Interviewer: The target is a chorismate mutase from Streptomycetaceae, possibly just one domain of it: MPESVPHGDQPRPPRATEGIADDTAEQLSALDEQLIAQLVHRIRLARGHQLSRRAAGLPTTSLAQENAMLLRYAARLGDQGAGIALAILELSRPPASPAPAPERP

The starting binder is a nanobody, numbered sequentially along its chain: QVQLQESGGGLVQAGGSLRLSCAASGSILSIYITGWYRQAPGKLRELVAAINDGGRTSYADSVKGRFTISRDNAKNTVYLQMNSLKAEDTAVYYCNAIIRLRYGAGAYWGQGTQVTVSS

Co-folded model of the target and the binder:
Amino acid sequence: MPESVPHGDQPRPPRATEGIADDTAEQLSALDEQLIAQLVHRIRLARGHQLSRRAAGLPTTSLAQENAMLLRYAARLGDQGAGIALAILELSRPPASPAPAPERP
Amino acid sequence: QVQLQESGGGLVQAGGSLRLSCAASGSILSIYITGWYRQAPGKLRELVAAINDGGRTSYADSVKGRFTISRDNAKNTVYLQMNSLKAEDTAVYYCNAIIRLRYGAGAYWGQGTQVTVSS
Repeated sequence: MPESVPHGDQPRPPRATEGIADDTAEQLSALDEQLIAQLVHRIRLARGHQLSRRAAGLPTTSLAQENAMLLRYAARLGDQGAGIALAILELSRPPASPAPAPERP
Repeated sequence: QVQLQESGGGLVQAGGSLRLSCAASGSILSIYITGWYRQAPGKLRELVAAINDGGRTSYADSVKGRFTISRDNAKNTVYLQMNSLKAEDTAVYYCNAIIRLRYGAGAYWGQGTQVTVSS
């Protein structure tokens, strides 16, 4: 039985009126959760695709497709958006291939 | 500040050769990928060749076997050797690079160099 009843949340006292910065911070935090979820999904898809290409003896990635992605991010987010795309590509690389079995005489 | 400068363009007879250079300057940690693009009057800009930091290359079908991209990491310079030039290669050639900086990375473009191939 993995659970115990946690010591629950206490009722909070009423808060003073909310400030504008607190509402924006909550909206940004919710957007960050959505972004992270999409990044995790993209990383998993990209790794699976790269591993399938490796198994088929193909280059793991397409240089033309990587360049197009980097420029698309820059076009939509400004030149530094390419940095975001580059970080995504780096996070998406699969683990190194195992060494091939040694040849026997 | 990071700048890319193309050089090596000019007028050349059909069948001739030119070598373009794209030199990066400024506070640069590394260059991830450099691409050469070209744009002829009335046409869309097209990727001609690209090279990444591992030395992998890619070429448009229209230039395979005639153009070679290469780089000199010590000089932060990428070259495009263009052989067997045709009138259809006439265009302004631009380099673009994805460059890592101390804080972040970005996309940079040169101002372009004219290549004109006479028949």

Where do they meet?

Designer: Mostly on the target's helices, from L63 to E90, with adjoining loop residues. Target leucines 63, 70, 71 and 86 offer hydrophobic surface, while T61, E66, N67, D79, E90 and R93 offer polar partners. All three binder CDRs take part, along with framework residues Y37 and W109. The structures and every verdict on binding come from computation, not measurement. Each trial modifies the incumbent, the best design so far.

Interviewer: The first trial combines A50M and R100S. What do the original residues touch?

Designer: A50 in CDR2 rests against target L63, while R100 in CDR3 contacts target L86 and forms a salt bridge with E90. Computed binding holds steady, so the incumbent stays. The methionine reaches target L63, A64 and N67, but the serine gives up the bridge and binder S58 loses L63. Gains and losses may cancel.

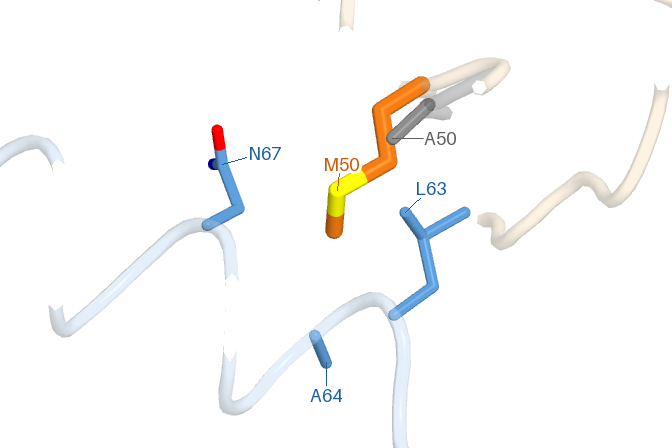
A50M is shown near L63, A64 and N67, with the old side chain gray, the new one orange and target residues blue. These views use one predicted model apiece and draw its polar contacts as dashes; the text counts only contacts that most of the models share.

Interviewer: What about I98L?

Designer: I98 in CDR3 lies against target L70 and A82. The replacement is predicted to impair binding and is dropped. The leucine cannot be placed reliably, so the contacts offer no explanation, though isoleucine's branching may matter.

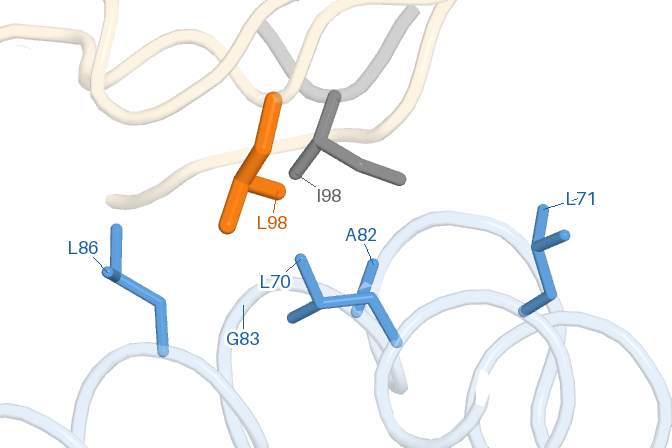
I98L is shown with target L70, L71, A82, G83 and L86.

Interviewer: And A105Q with G106K?

Designer: These CDR3 residues only graze the target, A105 at D79, Q80, G83 and L86, and G106 at D79 and A82. Computed binding goes down, and the pair is discarded. The glutamine meets target L86 and the lysine meets D79, without a salt bridge. Long side chains may fit poorly here.

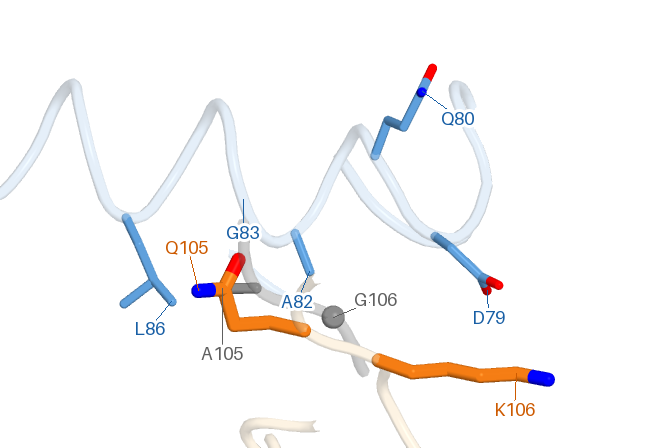
A105Q and G106K are shown with target D79, Q80, A82, G83 and L86.

Interviewer: Next come A50Y and R100L.

Designer: Again these replace the alanine on target L63 and the arginine at L86 and E90. Together they are predicted to impair binding, so neither is kept. Their placement is too uncertain to say which is responsible.

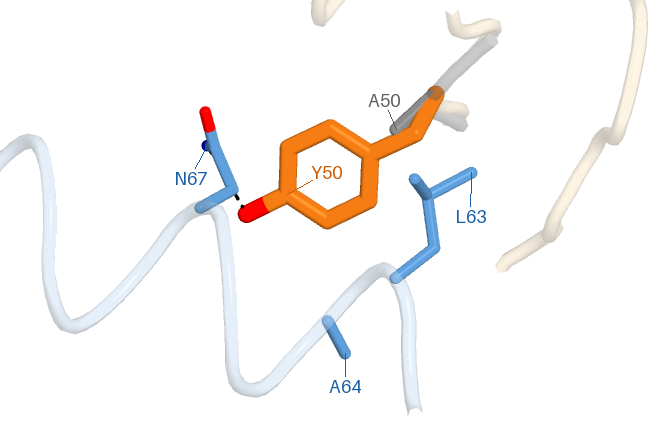
A50Y is shown with target L63, A64 and N67.

Interviewer: How does I33V fare?

Designer: I33 in CDR1 sits against target L63 and N67. Predicted binding is about the same, and isoleucine remains. The shorter valine just brushes target L63, N67 and L70, suggesting that isoleucine's extra carbon contributes little.

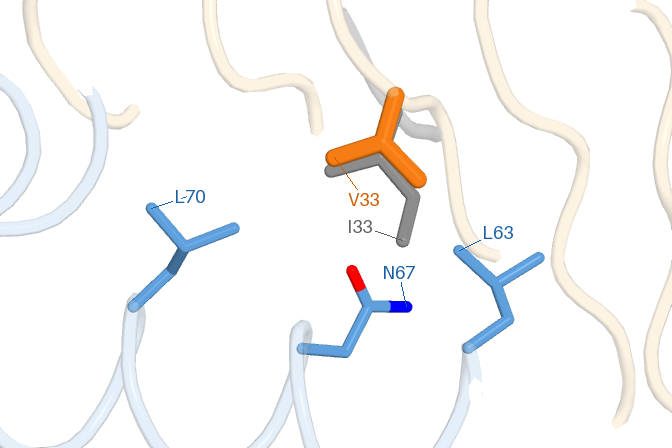
I33V is shown with target L63, N67 and L70.

Interviewer: What does A105T do?

Designer: It replaces the alanine skimming target D79, Q80, G83 and L86. Computed binding hardly moves, and the incumbent stands. Threonine settles against target G83, so a modest enlargement seems tolerated.

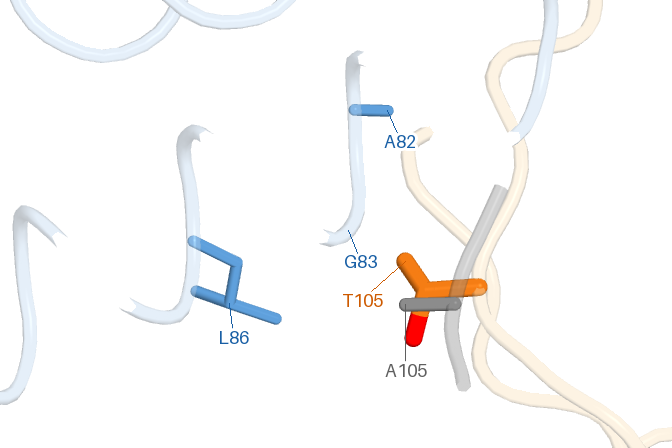
A105T is shown with target A82, G83 and L86.

Interviewer: Suppose A105Q is paired with G106I.

Designer: The original alanine and glycine make only light contact around target D79 to L86. This pair is predicted to impair binding and is set aside. The glutamine contacts target G83 and L86, and the isoleucine D79 and Q80, so added contact is not enough. Both pairs containing A105Q enlarge position 106 too, which leaves the blame unresolved.

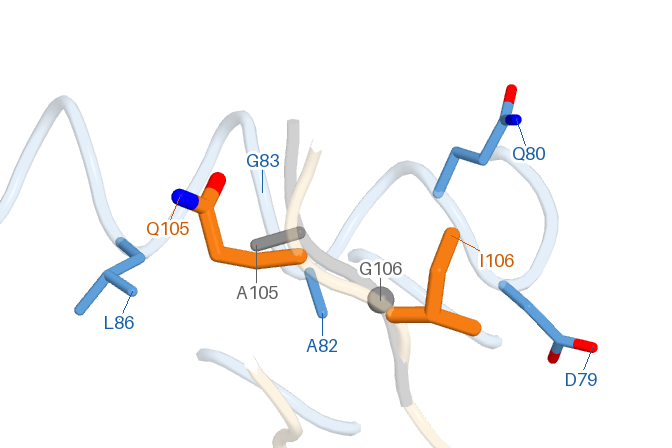
A105Q and G106I are shown with target D79, Q80, A82, G83 and L86.

Interviewer: And I33L?

Designer: The isoleucine touches target L63 and N67. Computed binding goes up, and the L33 design becomes the incumbent. Leucine keeps those contacts and adds target E66, probably because branching farther from the backbone suits this surface. The gain comes despite binder R100 now lying near target R93, another positive charge.

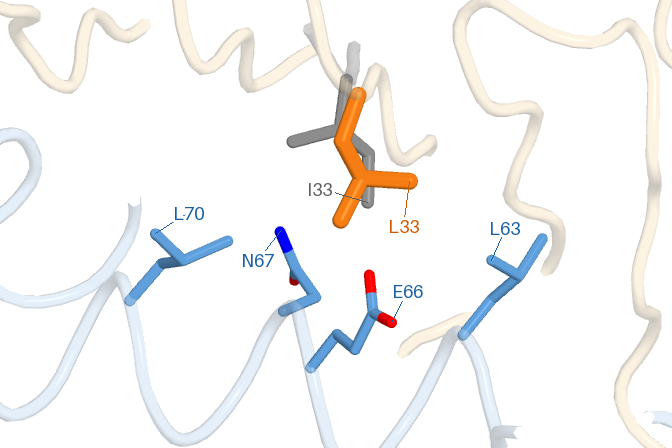
I33L is shown with target L63, E66, N67 and L70.

Interviewer: What happens with L33M?

Designer: L33 spans target L63, E66 and N67. The replacement leaves predicted binding essentially unchanged, and leucine stays. Methionine retains only N67, so the contacts don't explain the tie, although it is similarly hydrophobic and similarly sized.

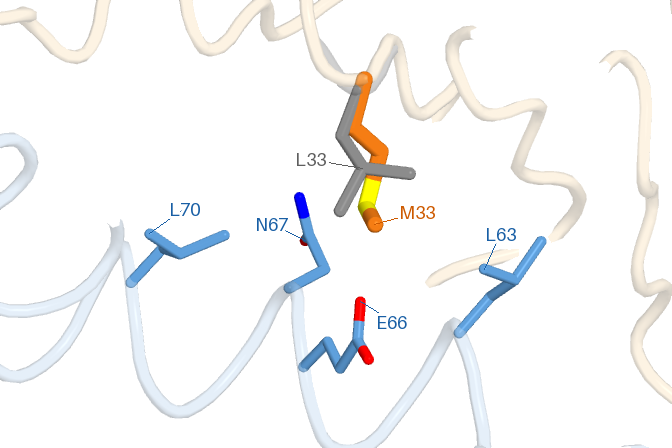
L33M is shown with target L63, E66, N67 and L70.

Interviewer: And L33N?

Designer: This puts an amide in place of the leucine against target L63, E66 and N67. Computed binding goes down sharply, and it is rejected. Asparagine hydrogen-bonds to target N67, but binder Y32 loses its hydrogen bond to E66, and binder Y37 loses both its hydrogen bond and its packing with N67. A nonpolar residue here seems to support the surrounding polar contacts.

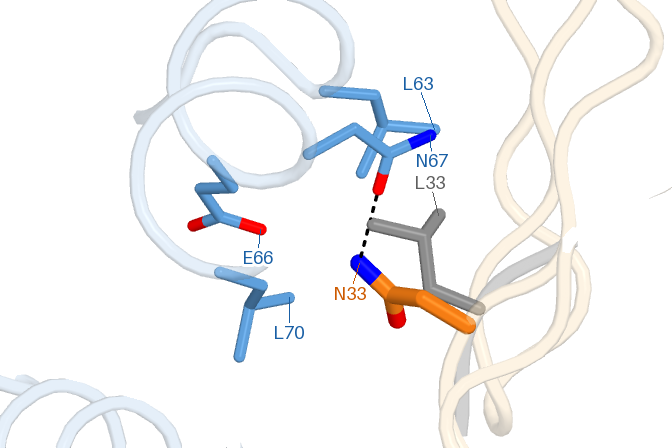
L33N is shown with target L63, E66, N67 and L70.

Interviewer: Now take S58E with G106A.

Designer: S58 in CDR2 touches target L63, and G106 lightly meets D79 and A82. The pair is predicted to improve binding, and both join L33 in the incumbent. The glutamate lies along target S62 and L63 and hydrogen-bonds to the backbone of L63 and A64. Backbone NH groups at the start of a helix often welcome a carboxylate, which may apply here. The alanine fits against target D79 and Q80. Either replacement, or both, could supply the gain.

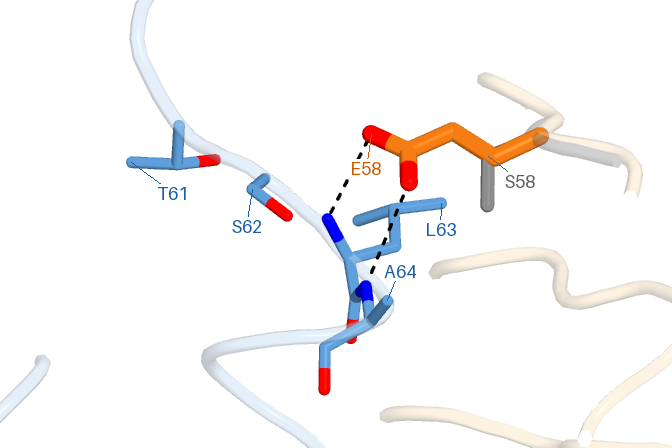
S58E is shown with target T61, S62, L63 and A64.

Interviewer: What about Y32A with E58K?

Designer: Y32 in CDR1 hydrogen-bonds to target E66 and R93 and covers L70 and L86, while E58 holds the backbone of L63 and A64. Computed binding goes down a long way, so both originals stay. The alanine keeps only target L86 and the lysine only L63. Binder R56 also loses its packing with P59 and L63, and binder N96 its hydrogen bond to N67. Removing polar anchors at both positions probably explains it, in unknown proportions.

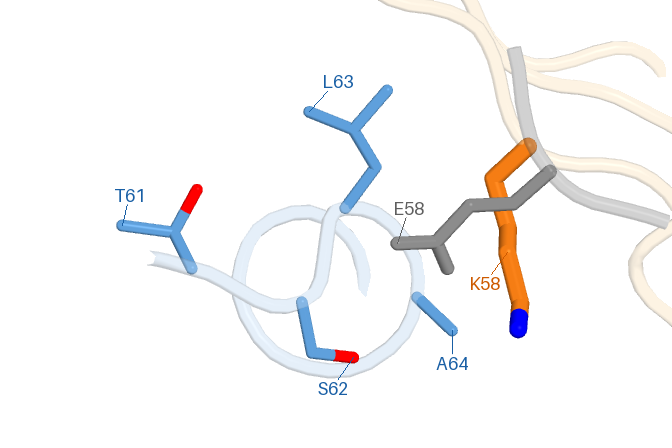
E58K is shown with target T61, S62, L63 and A64.

Interviewer: How about R56F?

Designer: R56 in CDR2 leans on target P59 and L63 and hydrogen-bonds to T61, backbone included. There is no clear change in computed binding, and arginine is retained. Phenylalanine merely brushes target L63, so the arginine's contacts appear less important than they look.

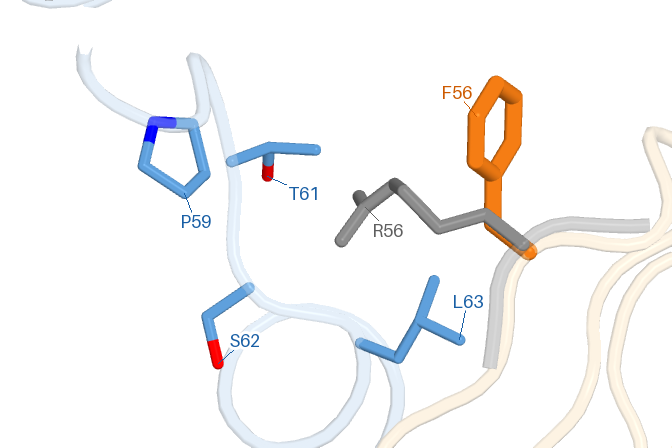
R56F is shown with target P59, T61, S62 and L63.

Interviewer: Then A50R with T57N?

Designer: Both sit in CDR2, with A50 against target L63 and T57 just grazing it. The combination is predicted to impair binding severely and is dropped. The arginine contacts target L63 and A64, while the asparagine stays peripheral. Binder L33 loses L63 and E66, and binder Y37 loses L71. A bulky charge at 50 may disturb its neighbours, though this trial doesn't isolate it.

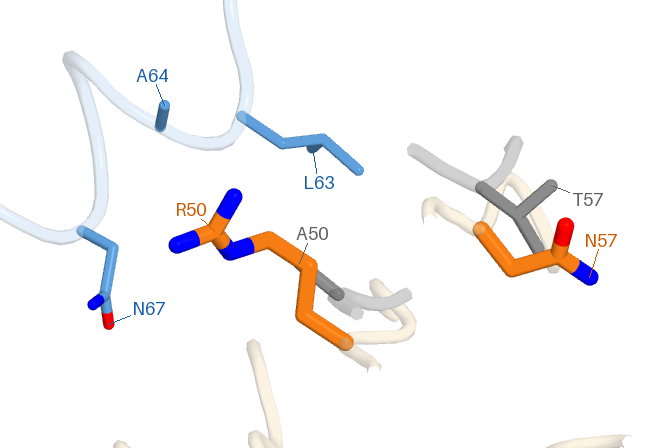
A50R and T57N are shown with target L63, A64 and N67.

Interviewer: What does N96R do?

Designer: N96 in CDR3 hydrogen-bonds to target N67 and touches L71. Computed binding goes down steeply, so asparagine stays. Arginine preserves both contacts, and binder L47 gains N67, but binder Y32 comes off L70. Those shifts hardly explain so large a drop; the site may lack room for a long, charged side chain.

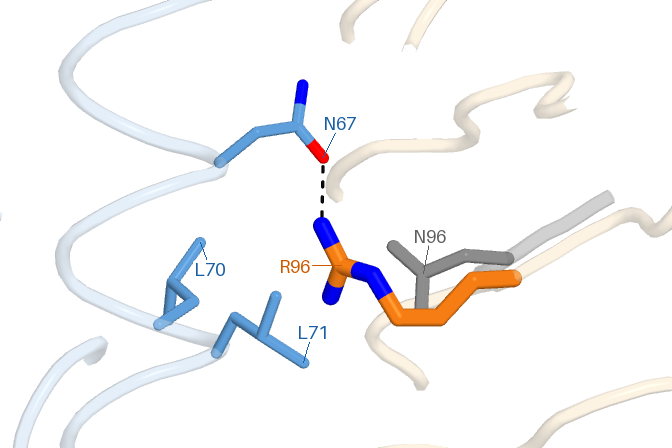
N96R is shown with target N67, L70 and L71.

Interviewer: And A105H?

Designer: In this incumbent, A105 makes a backbone-to-backbone hydrogen bond with target G83. Histidine is predicted to impair binding and is not adopted. It contacts target L86 instead, while binder R100 loses its salt bridge to E90 and binder R56 loses P59. The ring may push the loop out of position, which would also fit the results with glutamine.

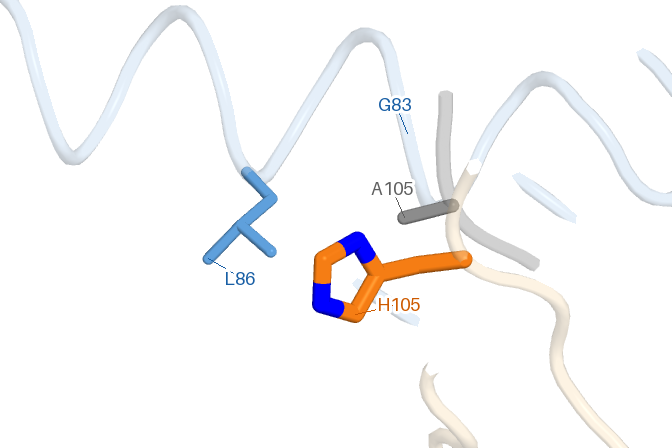
A105H is shown with target G83 and L86.

Interviewer: What about R56M together with N96W?

Designer: R56 engages target P59, T61 and L63, and N96 engages N67 and L71. Computed binding goes down heavily, and the incumbent is unchanged. The methionine keeps only L63, and the tryptophan touches N67 without a hydrogen bond. Since position 56 tolerates phenylalanine and 96 fares badly with arginine, bulk at 96 is the likelier cause.

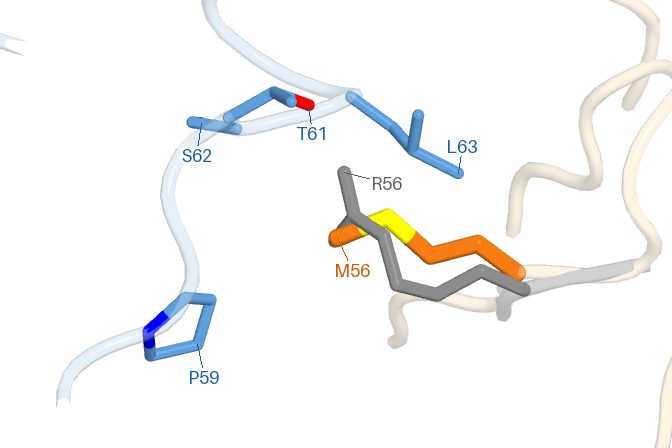
R56M is shown with target P59, T61, S62 and L63.

Interviewer: And T57V?

Designer: T57 has only glancing contact with target L63. Predicted binding stays level, and threonine remains. Valine has a similar shape and the same faint contact, so the hydroxyl probably adds little.

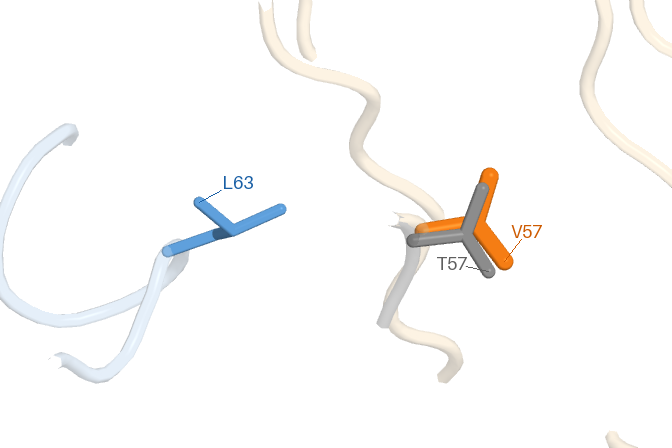
T57V is shown with target L63.

Interviewer: Which design comes out best overall?

Designer: The one carrying I33L, S58E and G106A. Its predicted binding is far better than the starting design's, with moderate confidence in the modelled interface. Its sequence is: QVQLQESGGGLVQAGGSLRLSCAASGSILSIYLTGWYRQAPGKLRELVAAINDGGRTEYADSVKGRFTISRDNAKNTVYLQMNSLKAEDTAVYYCNAIIRLRYGAAAYWGQGTQVTVSS

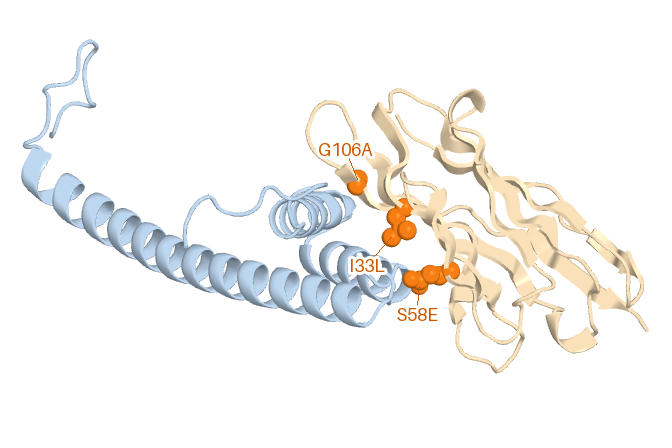
The whole final complex has the target pale blue, the binder pale orange and the side chains that differ from the start as orange spheres.

Interviewer: So what does this target want from a binder?

Designer: The predictions favor hydrophobic cover for its leucines, supported by well-placed hydrogen bonds. On the binder, that means leucine or methionine at 33 beside target N67, isoleucine at 98 against L70 and A82, and compact asparagine at 96 by N67 and L71. They also favor tyrosine at 32, linking target E66 and R93, glutamate at 58 against the L63 and A64 backbone, and alanine at 106, although those positions change only in pairs. Binder Y37 and W109 cover target L71, and A107 bonds to the D79 backbone, but no trial replaces them.

Binder positions 56 and 57 look more forgiving, and the R100 salt bridge may be dispensable. The predictions argue against asparagine at 33, leucine at 98, and bulk at 96 or 105. With less certainty, they discourage large residues at 106, lysine at 58, and arginine or tyrosine at 50. They favor side chains that fit without disturbing their neighbours' contacts.